A binder for this site on the luciferase domain-containing protein from Actinomadura had to fit a largely helical surface where leucine, alanine and valine lie among serines and the charged side chains of arginine and lysine. The chemical problem was to cover the nonpolar patches without leaving polar groups unpartnered.

Target sequence: MADTAGENGGRLLEQVGSWPDVAVVRADCGLGSALAADGRQVLHLHGGDEAEFRLTRPVLERLGAALAGSGRVRVRPGGEWVAVRLDTDSDMALALSLTSVALKATTGTRAPSPCGALADVPG

Starting nanobody (VHH): QVQLVESGGGLVQPRGSLRLSCAASGFTVNNFIVSWYRQAPGKEREMVSTILPGTDSANYSDSVKGRFTISRDNAKNTVYLHMNSLKPEDTAVYYCNAAVDPDGPWGQGTQVTVSS

This is the structural model for those sequences.
């Protein structure tokens, strides 16, 4: 199980990186890899066992309770990013769907809010 | 061919019940976030309920919470909206969507009419 967790992050990025009009790039927080569309980073993968998705406030108003109630997604108060550990096949299905949601939700946005890695780093 | 088809609407008395179906073909519905939306005449389309892939975790708008239940039958590749205690204000065309995109594209939907 521990050996496959790091592999799941790579598999997620390999799969979604093949989608049209996106690119795998270095995360703009400085930690790991990201998926970007039109210069907007929507997915961050910092260590291979957890992915973060930028969903924006309007999406979190609609989905946040279901995501938080699942027990599989961390939703921080006031944030626009959610985190999913990539442990199971169900986690991977959720991650694929959240990638699609994030790509649609961030269309036309400009400056990203900090992901969880930046928001938690002191000073 | 990938599509979601809504069905199960109809005319119902107040406090009545209906079950709507969102049948998927060409893909596995349990791999997607699936939402029900509705649009009444002269109003904006609004999200009603959402179910997550791989779990029974669900969300409901305040206007339907406690009265509606979303569920998924993986063997039938279908998501349901179980509507109870129906009110005239629930009258709308109901749509399902696997992309959580309020701008579409949308199918034909299924009409629910609750008599006054």
């Amino acid at each position: 199980m521990a050996d496959t967790a790091g592999e799941n992050g790579g598999r997620l990025l390999e799969q979604v990186g093949s989608w049209p009009d996106v690119a795998v790039v270095r995360a703009d927080c400085g930690l790991g890899s990201a998926l970007a569309a039109d210069g907007r980073q929507v997915l961050h993968l910092h260590g291979g066992d957890e992915a973060e998705f930028r969903l924006t406030r309007p999406v979190l108003e609609r989905l946040g309770a279901a995501l938080a109630g699942s027990g599989r997604v961390r939703v921080r108060p006031g944030g626009e990013w959610v985190a999913v550990r990539l442990d199971t096949d169900s986690d991977m299905a959720l991650a694929l769907s959240l990638t699609s949601v994030a790509l649609k939700a961030t269309t036309g946005t400009r400056a990203p809010s900090p992901c969880g890695a930046l928001a938690d780093v002191p000073g | 061919q990938v599509q979601l088809v809504e069905s199960g609407g109809g005319l119902v008395q107040p406090r009545g019940s209906l079950r709507l179906s969102c049948a998927a073909s060409g893909f596995t519905v349990n791999n997607f976030i699936v939402s029900w939306y509705r649009q009444a005449p002269g109003k904006e389309r609004e999200m009603v309920s959402t179910i997550l892939p791989g779990t029974d975790s669900a969300n409901y708008s305040d206007s339907v919470k406690g009265r509606f239940t979303i569920s998924r039958d993986n063997a039938k590749n279908t998501v349901y909206l179980h509507m109870n205690s129906l009110k005239p204000e629930d009258t709308a065309v109901y749509y399902c969507n696997a992309a959580v995109d309020p701008d579409g594209p949308w199918g034909q939907g299924t009409q629910v009419t609750v008599s006054s």

Numbering is sequential along each chain, with no antibody scheme applied. All structures and outcomes here came from computation, and none was measured at the bench.

At the start, the binder's CDR1 placed Ile33 against the target's Leu94, Ser97 and Leu98. CDR2 covered the target's Leu63, Ala66, Leu67, Ser70, Ala93 and Leu94, while CDR3 reached its Leu63, Val101 and Lys104. This sequence was the first working design, the reference for each round until something better replaced it. Mutations always refer to the binder.

In round 1, the Asn30Met/Pro53Trp variant was predicted to bind much less strongly than the working design. Asn30 in CDR1 had only grazed the target's Ala93, whereas Pro53 in CDR2 had rested against Ala93 and Leu94. The variant had no reliable pose, so its contacts could not be read. Tryptophan may have been too large for a spot that suited a compact proline.

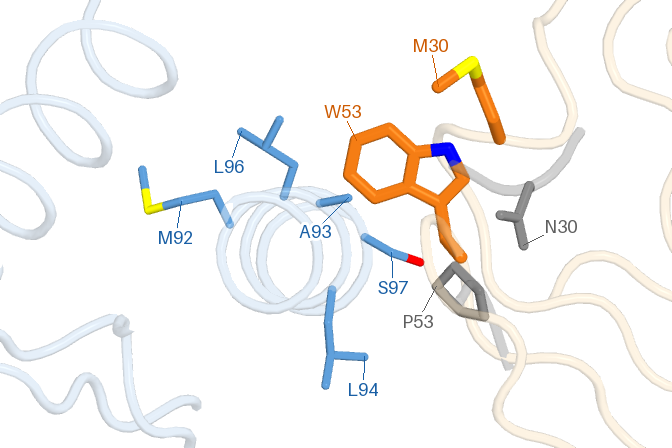
Pro53Trp/Asn30Met near the target's Ala93, Leu94 and Ser97, with old side chains gray, new ones orange and target residues blue. Dashes in these pictures mark polar contacts in a single prediction; some don't hold up in repeat predictions, and the text doesn't count them.

The predicted effect of Gly54Ile/Ser57Val in round 2 was a reduction in binding. Within CDR2, Gly54 had lain at the edge of the target's Ser90, and Ser57 had hydrogen-bonded to the target backbone at Ala66 and Ser70. No dependable complex emerged. Valine has no hydroxyl to make those bonds, although replacing a flexible glycine could also have strained the loop.

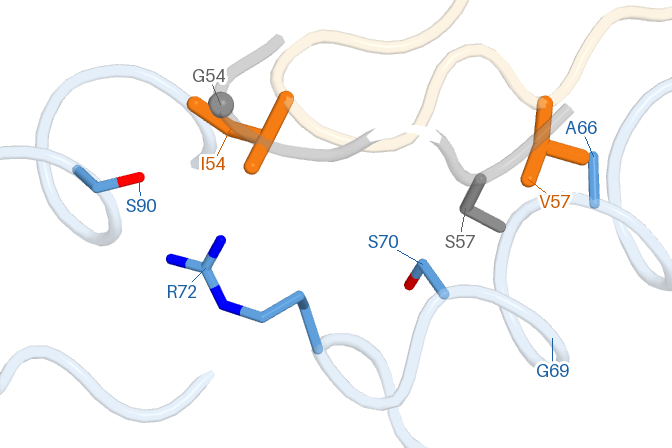
Ser57Val/Gly54Ile beside the target's Ala66, Ser70 and Ser90.

Round 3 introduced Phe32Tyr/Leu52Glu, which strongly disfavored binding in the prediction. Phe32 in CDR1 had scarcely met the target's Ser97, but Leu52 in CDR2 had covered Ala66 and Leu67. The variant could not be placed with confidence. Putting a carboxylate over that nonpolar patch seemed the likelier cost.

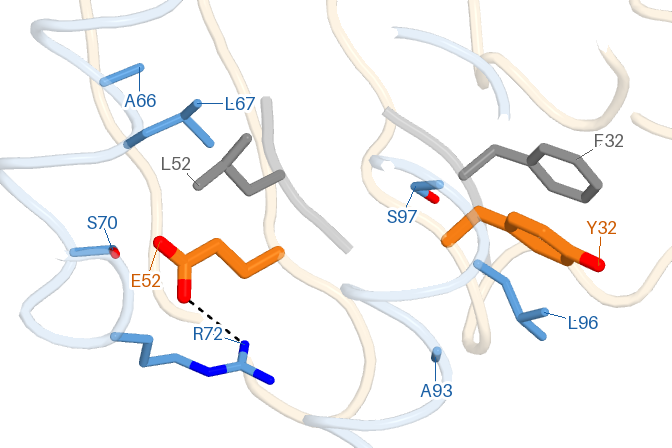
Leu52Glu/Phe32Tyr with the target's Ala66, Leu67 and Ser97.

Relative to the working design, Ile33Val/Ser57Asp/Ala99Lys was expected to bind worse in round 4. The mutations shortened the side chain lying on the target's Leu94 and Leu98, removed the hydrogen-bond donor at binder position 57, and put a long, charged residue where CDR3's Ala99 had brushed the target's Val101. Any of these could have hurt, and no trustworthy pose was available to separate them.

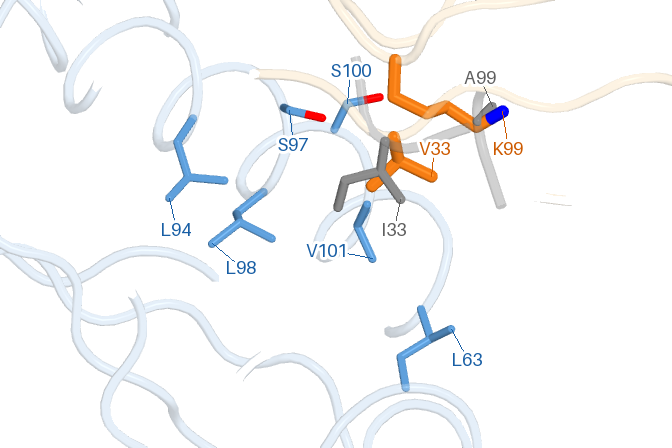
Ile33Val/Ala99Lys facing the target's Leu94, Ser97, Leu98 and Val101.

In round 5, the Ile33Phe/Pro53Val variant was computed to bind far more weakly than the working design. Both original residues had touched the target's Leu94, and the variant found no convincing placement. Since both replacements were nonpolar, shape or loop geometry probably mattered here beyond simple hydrophobicity.

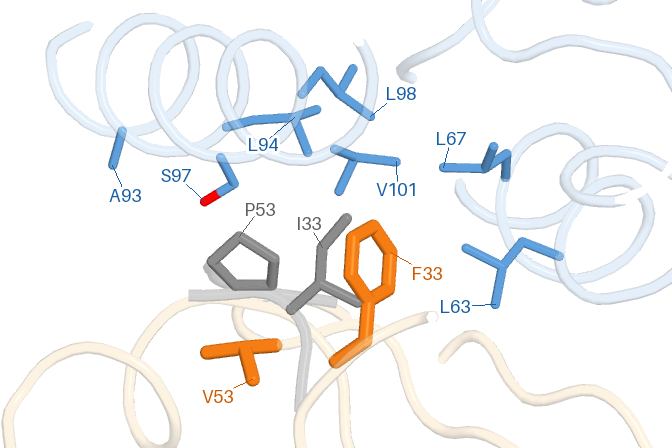
Ile33Phe/Pro53Val around the target's Ala93, Leu94, Ser97 and Leu98.

The modelled effect of Val100Asp/Gly104Trp in round 6 was a large improvement. Val100 in CDR3 had lain against the target's Leu63 and Val101; aspartate kept the Val101 contact and formed a salt bridge with the target's Arg62. The binder's Asp103 also paired with the target's Lys104. Gly104 had skimmed that lysine, and the tryptophan replacing it made no lasting target contact. Charge pairing was a plausible source of the gain, though tryptophan could have helped by reshaping the loop. Both mutations entered the working design.

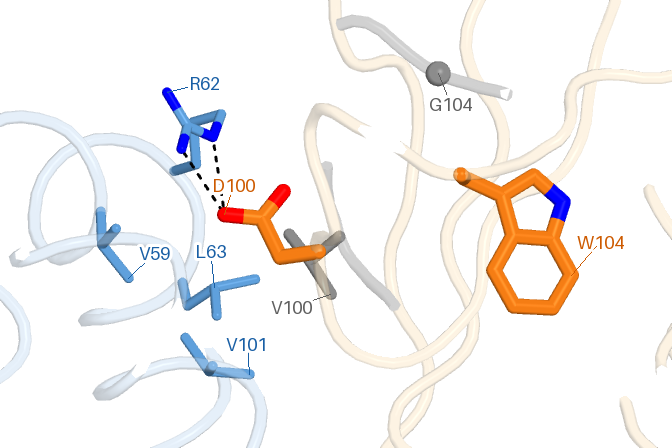
Val100Asp/Gly104Trp shown with the target's Arg62, Leu63 and Val101.

In round 7, Ile33Phe/Leu52Glu disfavored predicted binding. Phenylalanine extended the packing at position 33 to the target's Leu67 and Val101 but lost the backbone hydrogen bond to Ser97. Glutamate left the target's Ala66 and Leu67 for a salt bridge with Arg72. The binder shifted, its framework Tyr37 bonding to the backbone of the target's Arg62 while Thr50 came off Leu63 and Pro53 off Ala93. The new interactions apparently did not repay the loss of the original fit.

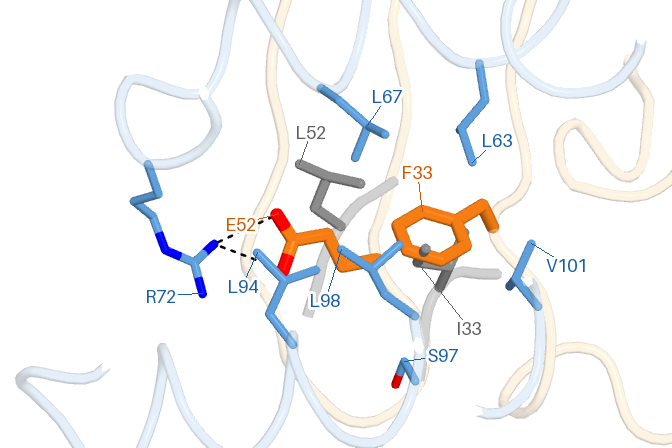
Ile33Phe/Leu52Glu among the target's Leu67, Arg72, Leu94 and Val101.

Against the working design, round 8's Phe32Trp/Thr50Leu/Leu52Pro was predicted to bind much worse. Phe32 had been peripheral, but in CDR2 Thr50 had met the target's Leu63, and Leu52 its Ala66 and Leu67. No credible pose remained. Proline would offer less reach than leucine and could distort the backbone, while the two enlarged side chains might have added crowding.

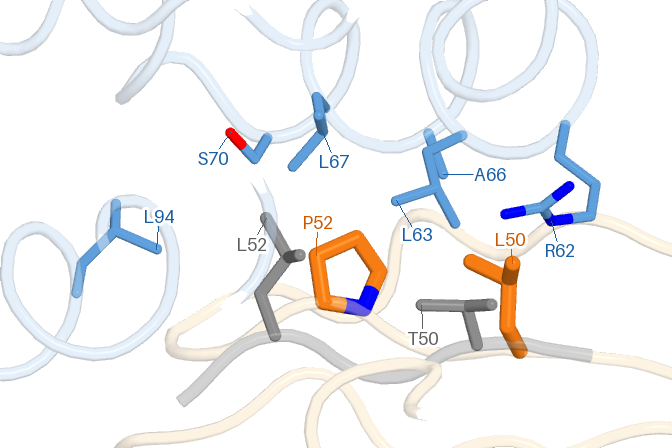
Leu52Pro/Thr50Leu next to the target's Leu63, Ala66 and Leu67.

In round 9, the Gly54Gln/Ser57Met variant was modelled as binding far less strongly than the working design. Glutamine reached the target's Ser90 and Ala93, and methionine lay on Gly69 and Ser70, but the hydrogen bonds from Ser57 were gone. The binder's Ile33 also lost its packing against Leu94, Ser97 and Leu98. Longer side chains in CDR2 may have propped the binder away from the center of the site.

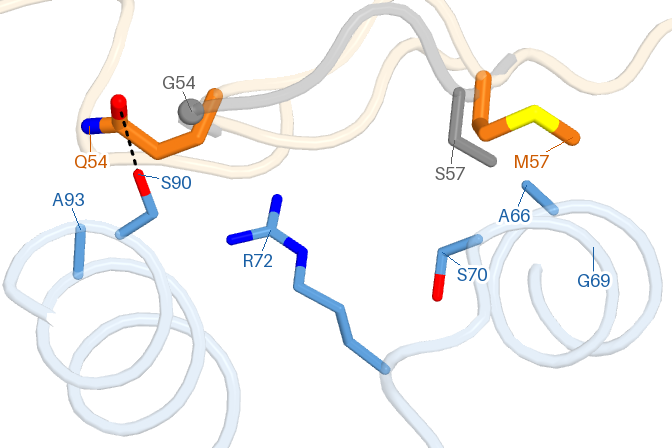
Ser57Met/Gly54Gln with the target's Gly69, Ser70, Ser90 and Ala93.

The computed effect of Asn31Lys/Asn59Ser in round 10 was an improvement in binding. Position 31 in CDR1 stayed in marginal contact with the target's Ala93 and Ser97. In CDR2, Ser59 kept asparagine's packing on the target's Ala65 and Ala66 and added a hydrogen bond to the Arg62 backbone, which Asn59 had made at the start but no longer did. The binder's Leu52 also reached Leu94. The smaller serine may have allowed closer seating, though its share was not isolated. Both mutations were carried forward.

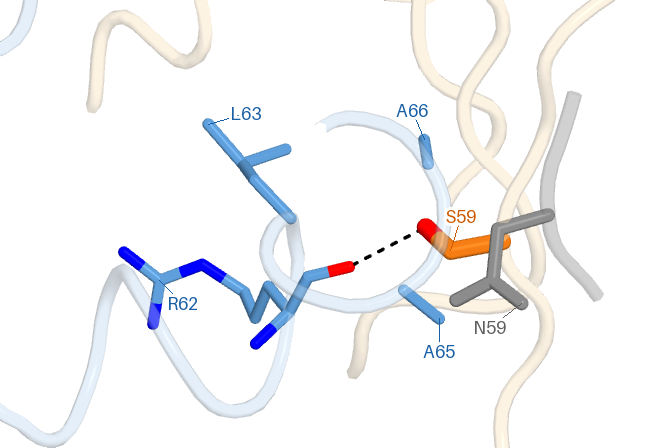
Asn59Ser beside the target's Arg62, Ala65 and Ala66.

In round 11, Ser59Asn/Asp101Met weighed heavily against predicted binding. Asparagine retained only the contact with the target's Ala66. Asp101 in CDR3 had by then formed a salt bridge with the target's Lys104, which methionine hardly touched. The binder's Ile33 lost its bond to Ser97 and its contact with Leu98, and Leu52 left Leu94, suggesting that the disturbance spread across the interface.

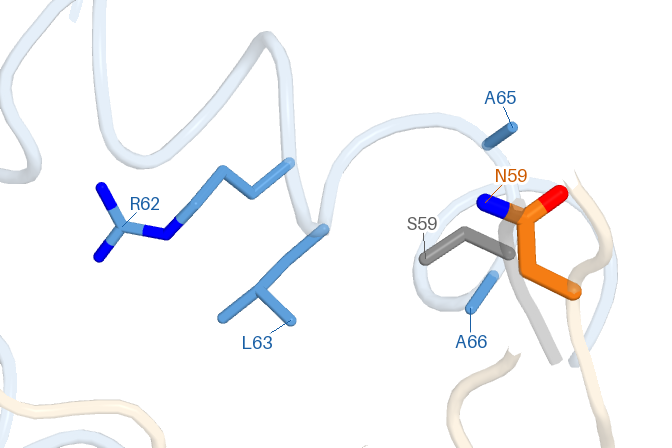
Ser59Asn near the target's Arg62, Ala65 and Ala66.

Compared with the working design, Lys31Leu/Leu52Glu was expected to bind far worse in round 12. Lys31 had been at the fringe, whereas Leu52 had spanned the target's Ala66, Leu67 and Leu94. The variant's placement was unreliable. Glutamate at position 52 had now accompanied a decline with each of its partners, pointing to a need for nonpolar cover there.

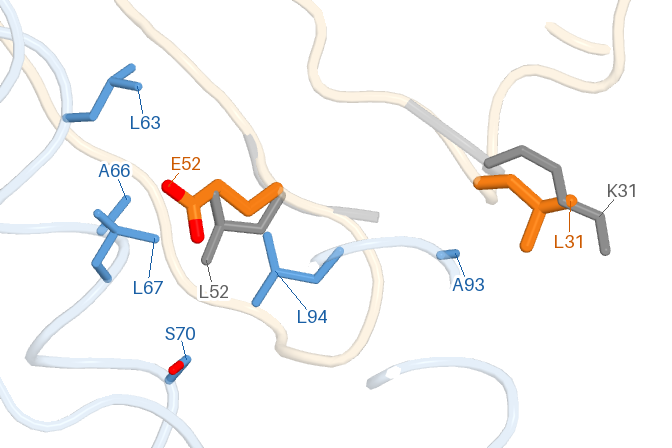
Leu52Glu/Lys31Leu, with the variant laid onto the earlier design's pose, by the target's Ala66, Leu67 and Leu94.

In round 13, the Leu52Asn/Asp101Tyr/Pro102Leu variant was predicted to bind much more weakly than the working design. It put a polar amide over the same nonpolar patch, removed the charge paired with the target's Lys104, and replaced a CDR3 proline that had just brushed that lysine. Without a secure pose, the loss could not be divided among these changes.

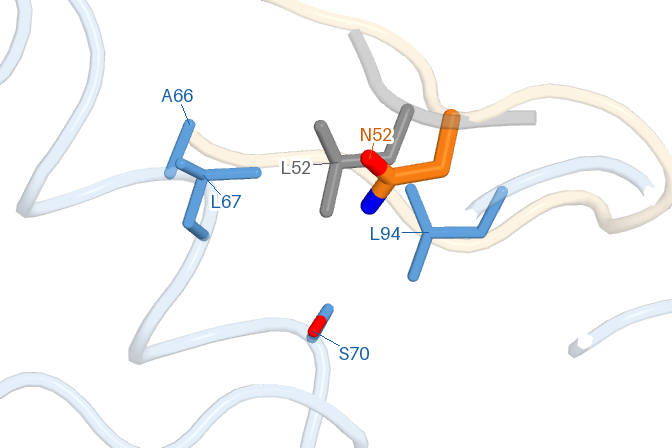
Leu52Asn opposite the target's Ala66, Leu67 and Leu94.

The predicted effect of Ala58Thr/Ser59Asn/Asp101Met in round 14 was a large reduction in binding. Position 58 in CDR2 traded glancing contact with the target's Ala65 and Ala66 for an equally light touch on Ser70. Asn59 lay on Ala66 and Gly69 without the bond to Arg62, and Met101 met Lys104 without a salt bridge. The binder moved, its Leu52 reaching Ser70 and Arg72 while Ile33 lost Leu63 and the Ser97 bond, and framework Met47 lost Arg62. Weakened polar anchoring may have let it slide.

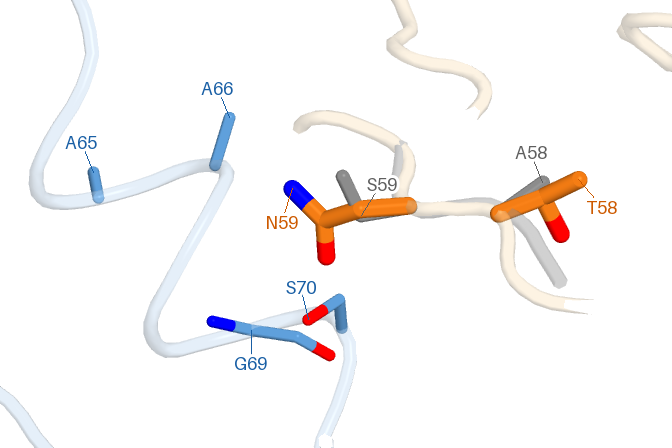
Ser59Asn/Ala58Thr, with the old binder laid onto the new pose, near the target's Ala66, Gly69 and Ser70.

In round 15, Ala99Pro/Asp100Val/Asp101Met within CDR3 favored predicted binding. Where alanine had made only faint contacts, Pro99 packed against the target's Ser97 and Val101, and its backbone hydrogen-bonded to Ser100. The restored Val100 had no stable target contact, and Met101 moved from the target's Lys104 to Trp19 and Ser100. The binder's Trp104 now bonded to Ser100 and lay against Val101 and Lys104.

The salt bridges from the binder's Asp100, Asp101 and Asp103 all disappeared, as did the contacts of Ile33 with the target's Leu63 and Leu52 with Leu94. Proline may have set the loop in a shape where close packing outweighed those losses, which could explain why methionine fared better here than before. The three mutations entered the working design together, none tested alone.

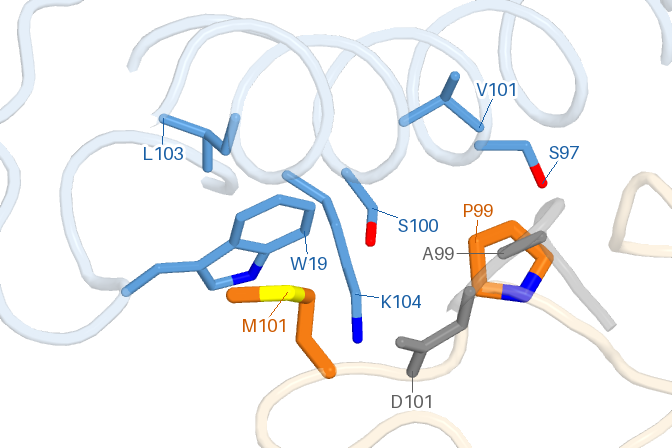
Ala99Pro/Asp101Met with the target's Trp19, Ser97, Ser100 and Val101.

Relative to that design, Ile33Phe/Ser59Asn was computed to bind much worse in round 16. Phenylalanine again added the target's Leu67 and Val101 to its contacts while giving up the backbone hydrogen bond to Ser97. Asn59 kept both the Arg62 backbone bond and the Ala66 contact, so the contacts revealed no penalty there. Excess bulk at position 33 was a reasonable but unproven explanation.

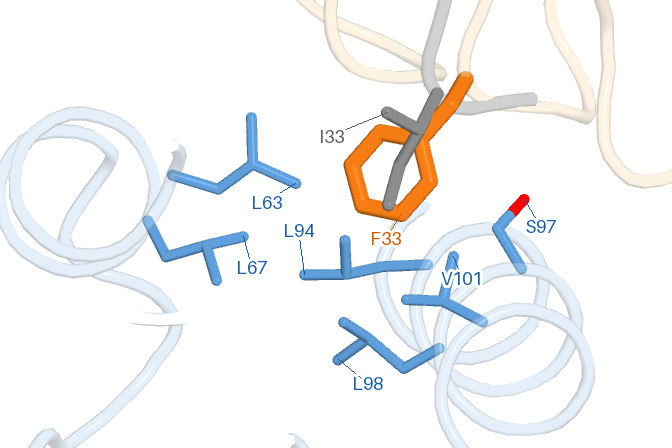
Ile33Phe among the target's Leu67, Leu94, Ser97, Leu98 and Val101.

The round 15 design was the best overall, with a confidently modelled interface and far better predicted binding than the start. It differed from the start by Asn31Lys/Asn59Ser/Ala99Pro/Asp101Met/Gly104Trp.

Final sequence: QVQLVESGGGLVQPRGSLRLSCAASGFTVNKFIVSWYRQAPGKEREMVSTILPGTDSASYSDSVKGRFTISRDNAKNTVYLHMNSLKPEDTAVYYCNAPVMPDWPWGQGTQVTVSS

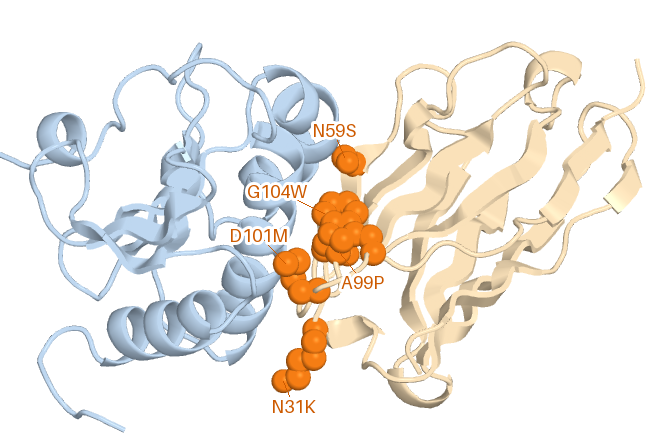
The whole final complex, with the target pale blue, the binder pale orange and side chains that differ from the start as orange spheres.

For this target, the predictions favored aliphatic cover at the center: binder Ile33 on the target's Leu94 and Leu98, with its backbone bonded to Ser97, and Leu52 on Ala66 and Leu67. Binder Met47, Thr50 and Pro53 completed the packing against Arg62, Leu63 and Ala93. Small hydroxyl side chains were preferred at binder positions 57 and 59, where they bonded to the target backbone. In CDR3, acidic partners for the target's Arg62 and Lys104 were one workable arrangement, but Pro99, Met101 and Trp104 together, around the target's Trp19, Ser100, Val101 and Lys104, were favored more.

The predictions argued against phenylalanine at binder position 33, polar residues or proline at 52, replacing Pro53 or Ser57, enlarging Gly54, and returning to asparagine at 59. Since every round combined mutations, these preferences remained inferences from recurring patterns. Added contacts did not reliably improve predicted binding, particularly when they came at the expense of Ile33's packing or its hydrogen bond.